# Tuning a minibinder against an aldolase

The starting design is a 70-residue minibinder whose two helices, joined by a loop, lie against strands and loops of its target, 4-hydroxy-4-methyl-2-oxoglutarate aldolase from unclassified Betaproteobacteria. All structures and outcomes here are computed predictions, untested by experiment.

Target sequence: MTMFKTADLYDAHGDQVHVLAPMLRHFGGTQRFCGTIATLAVYEDNLLVHEQLKEPGKGRVIVIDGAGSLRAAIVGDILAQRAKDMGYVGFVINGCVRDVADCARIEIGLMAIAANPTRPKKKGFGERALPLAFGGVKFVPGDWLYADEDGVLVCARKLV

Starting binder: DDDDDDDDDDDRREERELRRLLRGVRNWKRNQRRTWGLFDDPEEAERALEAIDRLERTAERRIERRRRRR

Predicted complex (target, then binder):
Amino acid sequence: MTMFKTADLYDAHGDQVHVLAPMLRHFGGTQRFCGTIATLAVYEDNLLVHEQLKEPGKGRVIVIDGAGSLRAAIVGDILAQRAKDMGYVGFVINGCVRDVADCARIEIGLMAIAANPTRPKKKGFGERALPLAFGGVKFVPGDWLYADEDGVLVCARKLV
Amino acid sequence: DDDDDDDDDDDRREERELRRLLRGVRNWKRNQRRTWGLFDDPEEAERALEAIDRLERTAERRIERRRRRR
């Protein structure tokens, strides 16, 4: 992993980077990660996360728009571990996560609004591979995402 | 067959869950429309709404089917 700081990337590339509103916390074992974006739009449901994780991660970040729902978690420790095992570097979730004590021991990025013990449904509500928009930023499949302790940047091109 | 009351309770619970889903999805759609200016391409913006539109229609259809069965 190339050592970067989001603040340095912003200073160097400011007109090309888009800063996510400060709405997410870190819950994973790593707080610095970057990669190209894979997208999910889901509503209180995680079946499509299971489907995504059948694909090799190839260093991607999974961005999930869960509509900001605080009613249920989307990802827990089992899916976070599976994502790491499949070669994903992190999640950025407009929604909640569960099993956060266990998630903190898994060496993957995991950013979300908050913890919530409530289990999601598995009905398949949602879609993969579409553009997303939340927190003042669009997330297009294949764009680059950079995350650290200060926050999240998105850029259409690779910065490091 | 002593499960008639249980079937009614399950059906009402399922309808309440679908109506809650529909309200949440409609709020999501409203919020997503406010992000239209983030997209340079109208087609990209439409794609960003596709999942939400489909989910809204699915919820509406399931509620309507349950109403007809009552």
């Amino acid at each position: 992993m190339t050592m970067f700081k989001t603040a340095d990337l912003y200073d160097a590339h400011g007109d090309q980077v888009h800063v996510l509103a400060p709405m997410l916390r870190h819950f994973g074992g790593t707080q610095r990660f970057c990669g190209t974006i894979a997208t999910l739009a889901v509503y209180e449901d995680n079946l499509l996360v299971h489907e995504q994780l059948k694909e090799p991660g190839k260093g991607r970040v999974i961005v999930i728009d869960g509509a900001g729902s605080l009613r249920a978690a989307i990802v827990g420790d089992i899916l976070a571990q599976r994502a790491k095992d499949m070669g994903y570097v992190g999640f950025v979730i407009n929604g909640c996560v569960r099993d956060v004590a266990d998630c903190a021991r898994i060496e993957i990025g995991l950013m979300a609004i908050a913890a919530n013990p409530t289990r999601p449904k598995k009905k398949g509500f949602g879609e993969r591979a579409l553009p997303l928009a939340f927190g003042g930023v669009k997330f297009v499949p294949g764009d680059w995402l950079y995350a650290d302790e200060d926050g999240v940047l998105v850029c259409a091109r690779k910065l490091v | 067959d002593d499960d008639d009351d249980d079937d009614d309770d399950d059906d009402r619970r399922e309808e309440r869950e679908l109506r809650r889903l529909l309200r949440g999805v409609r709020n999501w759609k409203r919020n997503q429309r406010r992000t239209w200016g983030l997209f340079d391409d109208p087609e990209e913006a439409e794609r960003a709404l596709e999942a939400i539109d489909r989910l809204e229609r699915t919820a509406e259809r399931r509620i309507e089917r349950r109403r007809r069965r009552r």

On the binder's first helix, W28 nestles among target A41, V42, Y43, D65 and A67, while L21 and V25 rest on target Y43. Around the binder's loop, L38, F39 and E44 meet the target stretch from P131 to K138. On the second helix, R54 pairs with target E127, and L55 and R62 lean on target F125.

Each round mutates the template, the best design so far. Residues belong to the binder unless marked as the target's.

## The binder's loop and flanking helices

Round 1. Is L21W/G24K/E44Y a predicted upgrade over the template for binding?

Prediction: No, a large downgrade. E44Y removes the charge that pairs with target K138, while the other mutations add bulk beside target Y43. No reliable pose emerges, so lost charge and crowding are only possible explanations.

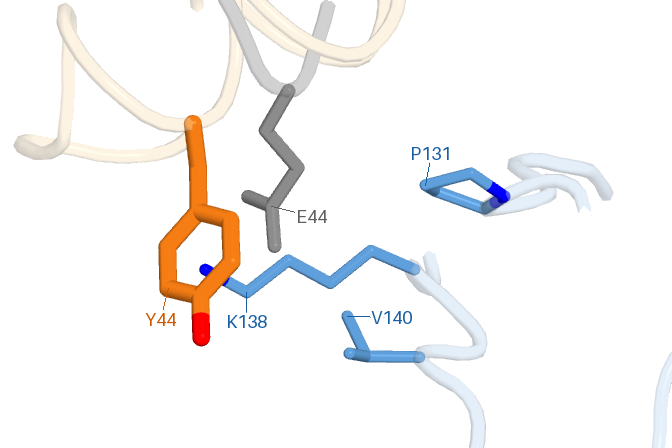
E44Y beside target P131 and K138, with the old side chain gray, the new one orange and target residues blue. Only one of the repeated predictions is pictured each time, with dashes for its possible hydrogen bonds; a bond that most other predictions lack is treated as absent in the text.

Round 2. Does L38M/D40E/E50D impair modelled binding?

Prediction: Yes, severely. L38 lies against target G136 and V137, while D40 and E50 only graze the target. The variant cannot be placed with confidence, and the old contacts do not explain why such conservative changes cost so much.

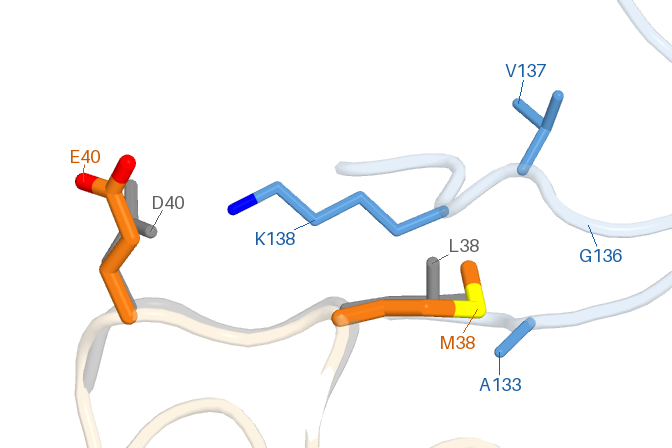
L38M and D40E near target G136, V137 and K138.

Round 3. With R47A/A59V, would you expect a stronger or weaker binder?

Prediction: Neither; it is comparable, and the template stays. Alanine at 47 still touches target P131. V59 reaches target F125, as does T58, but the added contact brings no net gain.

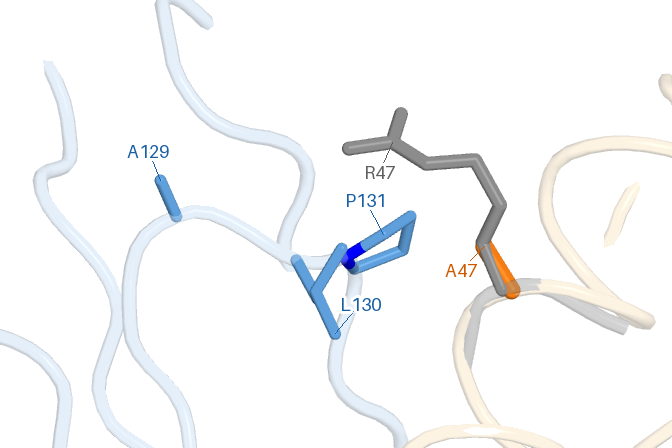
R47A beside target A129, L130 and P131.

Round 4. Is predicted binding lower or higher after V25A/L38Y?

Prediction: Much lower, with no dependable pose. Alanine shortens the side chain resting on target Y43, and tyrosine puts a large ring where leucine meets target G136 and V137. Either could spoil the fit.

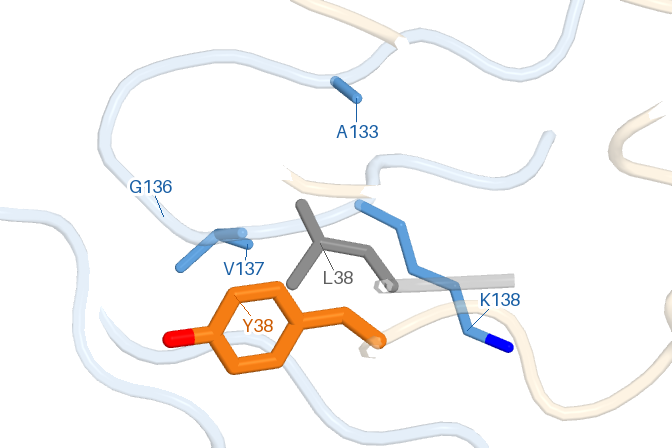
L38Y near target G136 and V137.

Round 5. Is T35E/L38G predicted to be a poorer binder than the template?

Prediction: No, a better one, and it becomes the template. E35 keeps threonine's contact with target A133, reaches target F134 and hydrogen-bonds to the backbone of target G135. G38 gives up leucine's contacts, and the binder shifts. Q32 now hydrogen-bonds to the backbone of target A133, and W36 settles on target P131 and L132, while F39 and A48 leave that proline. Removing bulk at 38 may permit this seating, though neither mutation is tested alone.

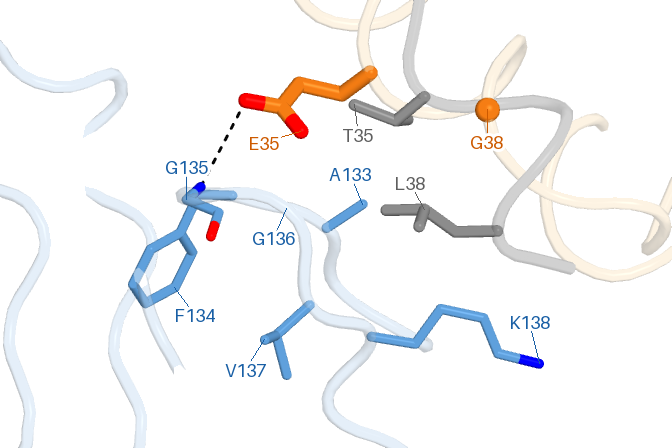
T35E and L38G along target A133 to K138.

## The first helix, from target Y43 to A133

Round 6. Is G24V/E35I/W36F an upgrade for modelled binding?

Prediction: No, a steep downgrade. Where tryptophan spans target P131, L132, A133 and K138, the smaller F36 retains only the proline. I35 cannot make glutamate's hydrogen bond, and Q32 and R47 lose theirs to the target backbone. V24 meets target Y43 as W28 leaves it, suggesting competition for space.

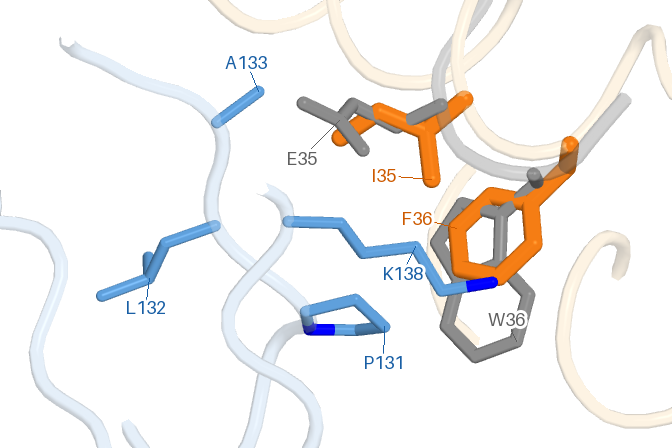
E35I and W36F near target P131, L132, A133 and K138, with the old binder laid onto the new pose.

Round 7. Is V25N/D41W expected to impair binding?

Prediction: Yes, greatly, and no trustworthy pose remains. Asparagine offers a polar amide where valine gives target Y43 a nonpolar partner, and tryptophan cannot replace the salt bridge from D41 to target K138. Both losses may matter.

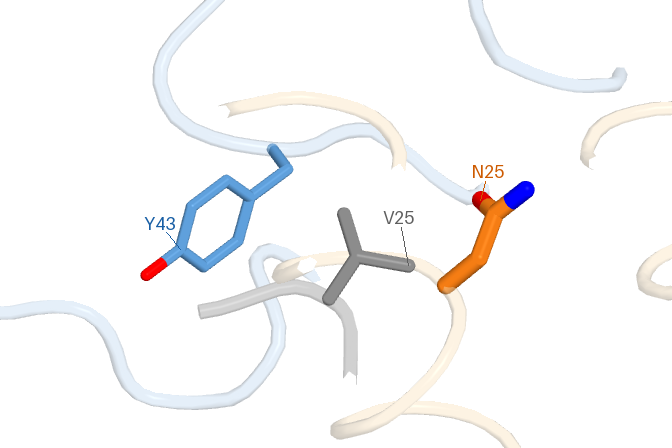
V25N beside target Y43.

Round 8. Would L21A/E35I/E44G make a stronger or weaker binder, as modelled?

Prediction: Stronger, and all three mutations carry forward. A21 keeps target Y43 but releases target F125, which L18 now reaches. I35 stays on target A133 without the hydrogen bond, and G44 forfeits the salt bridge to target K138. Meanwhile F39 regains target A133, and R62 hydrogen-bonds to the backbone of target K123. Since the mutated positions themselves lose contacts, the benefit plausibly comes from how other residues settle.

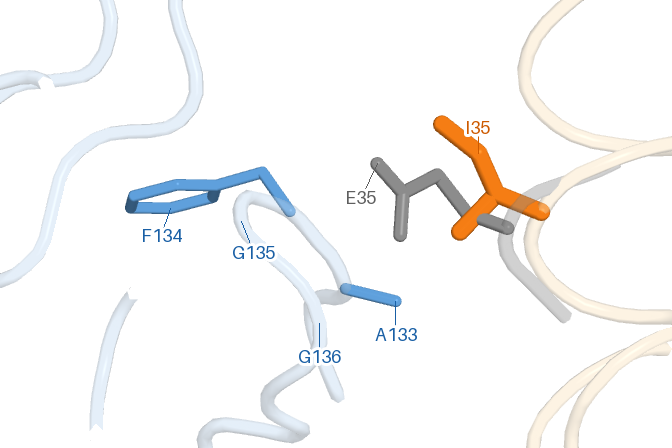
E35I beside target A133, F134 and G135.

Round 9. Does computed binding end up lower or higher after V25T/R54N?

Prediction: Far lower. Threonine is close to valine in shape but polar, and both it and A21 lose hold of target Y43. The short, neutral N54 cannot sustain arginine's salt bridge to target E127. Either mutation could be responsible.

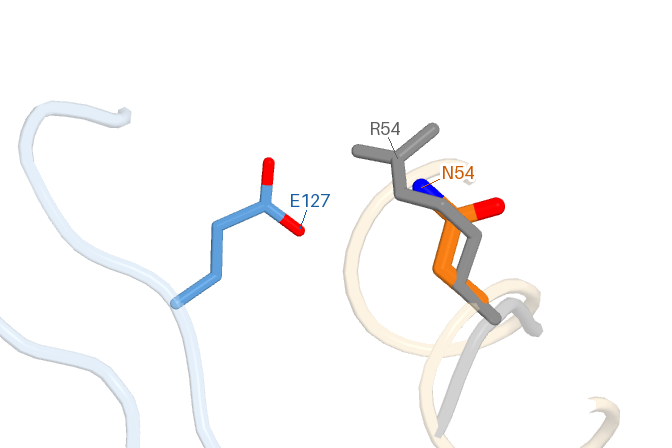
R54N beside target E127.

Round 10. Is the D9A/A21T variant a poorer predicted binder than the template?

Prediction: No, an equivalent one, and it is not kept. Position 9 has no lasting target contact either way. T21 touches target F125 as well as target Y43, without evident benefit.

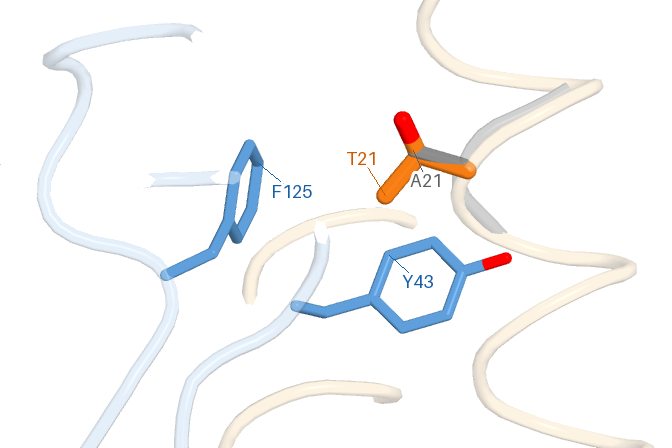
A21T near target Y43 and F125.

## Both helices and the target's K123–P131 stretch

Round 11. Does G24L/R47I/A48I upgrade predicted binding?

Prediction: No, it is a major downgrade. L24, I47 and I48 find target Y43, P131 and L130 respectively, but arginine's hydrogen bond to the backbone of target A129 disappears. W28 also loses target V42 and D65, and I35 loses target A133. The new hydrophobic contacts appear to come at the expense of the existing fit.

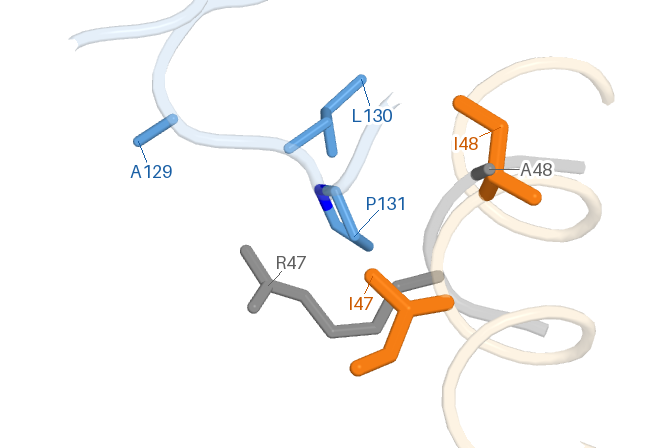
R47I and A48I beside target A129, L130 and P131.

Round 12. Does W28L/R47D impair computed binding?

Prediction: Yes, sharply, leaving the pose uncertain. Leucine probably cannot cover the target patch around V42 and D65 as tryptophan's broad ring does. Aspartate also lacks arginine's reach and its ability to donate a hydrogen bond to target A129.

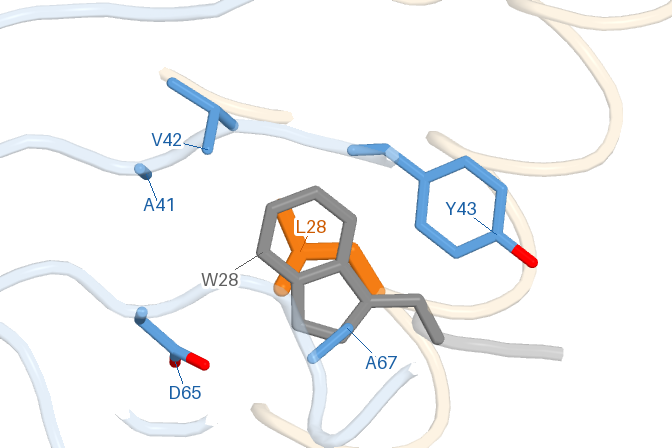
W28L among target A41, V42, Y43, D65 and A67.

Round 13. Would you expect L18M/F39Y/L55E to bind more strongly or more weakly?

Prediction: Much more weakly, with no convincing pose. L18 and L55 both rest on target F125, whose nonpolar ring is probably a poor partner for glutamate. Tyrosine adds a hydroxyl where F39 fits against target A133 and G136 to K138, possibly crowding that site.

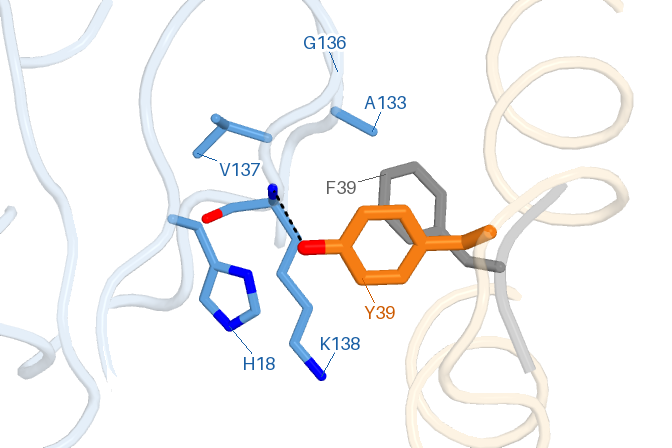
F39Y near target A133, G136, V137 and K138.

Round 14. After L18M/R62V, is modelled binding lower or higher?

Prediction: Neither; it is essentially the same, so the template stands. Both positions let go of target F125, and the hydrogen bond to target K123 goes too. V25 and T58 now touch that ring, perhaps compensating. This tolerance suggests that L18M is not the main problem in round 13.

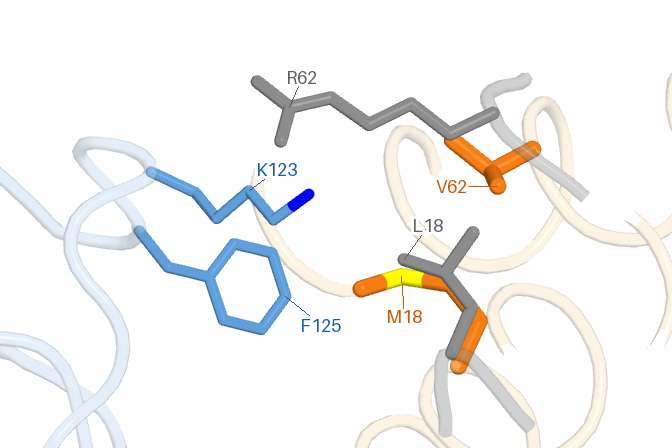
R62V and L18M near target K123 and F125.

Round 15. Is D41E/R54N expected to bind more poorly than the template?

Prediction: Yes, far more poorly. E41 preserves the salt bridge to target K138, but N54 again loses the one to target E127, and new contacts from L55 and T58 do not make up the difference. Together with round 9, this points to R54, although R54N is never tested alone.

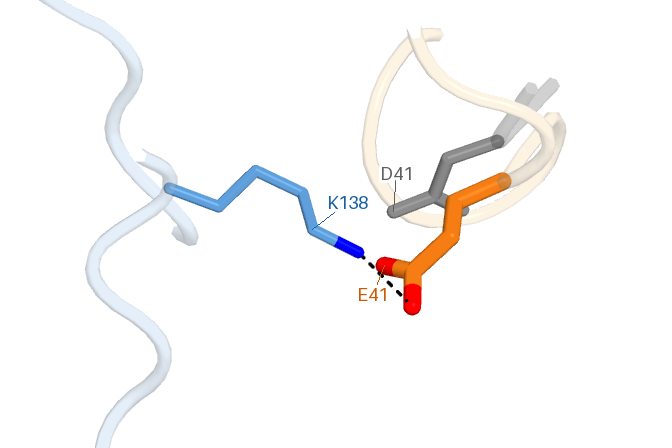
D41E beside target K138.

Round 16. Is D53E/A59V an upgrade over the template in predicted binding?

Prediction: Yes, an upgrade, and both mutations are kept. V59 reaches target F125, where alanine makes no stable contact, while position 53 stays off the target. The gain comes despite R62 nearing the like-charged target K123. Added nonpolar contact is a plausible cause, but A59V brings no net gain in round 3, so its partner mutation or the surrounding design probably matters.

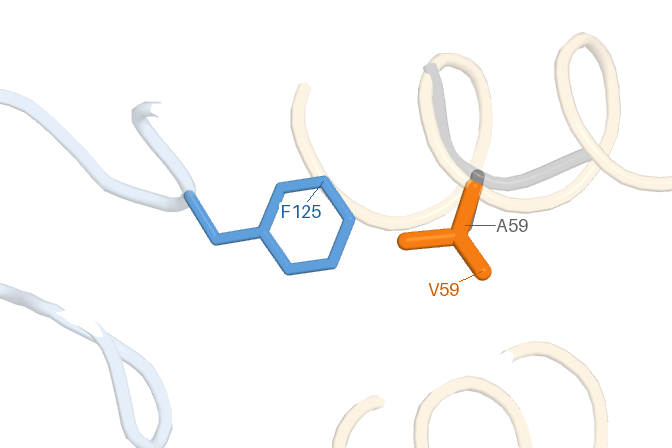
A59V beside target F125.

## The whole interface

The best design comes from round 16 and carries L21A/T35I/L38G/E44G/D53E/A59V relative to the start. It is predicted to bind far better, with a confidently modelled interface.

Final binder: DDDDDDDDDDDRREERELRRALRGVRNWKRNQRRIWGGFDDPEGAERALEAIERLERTVERRIERRRRRR

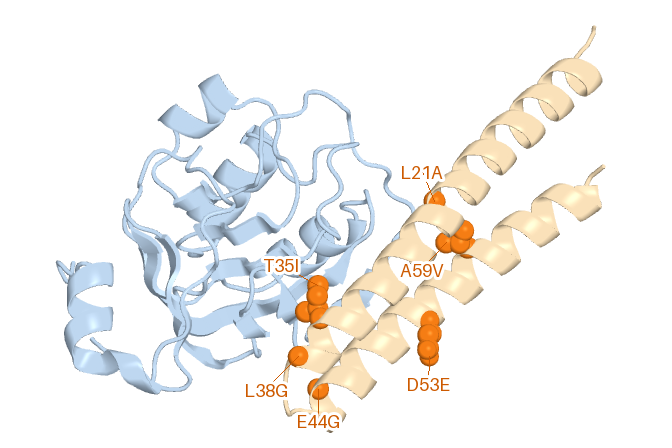
The final complex, with the target pale blue, the binder pale orange and side chains that differ from the start as orange spheres.

The predictions favor large aromatics at the heart of the interface: W28 against the target patch around V42 and D65, W36 across target P131 to A133, and F39 beside target G136 to K138. They favor aliphatic partners for the target's rings, with V25 on target Y43 and L55 and V59 on target F125. Among polar contacts, they favor keeping R54 opposite target E127, an acid at 41 opposite target K138, and the hydrogen bonds from Q32 and R47 to the target backbone.

Small residues suit positions 21, 24, 38 and 44 in the best model, while 18 and 62 tolerate some change. Because every mutation comes in company, the cautions are inferences: the predictions favor avoiding bulk at 24, polar residues at 25 or 55, smaller side chains at 28 or 36, and loss of the positive charge at 54.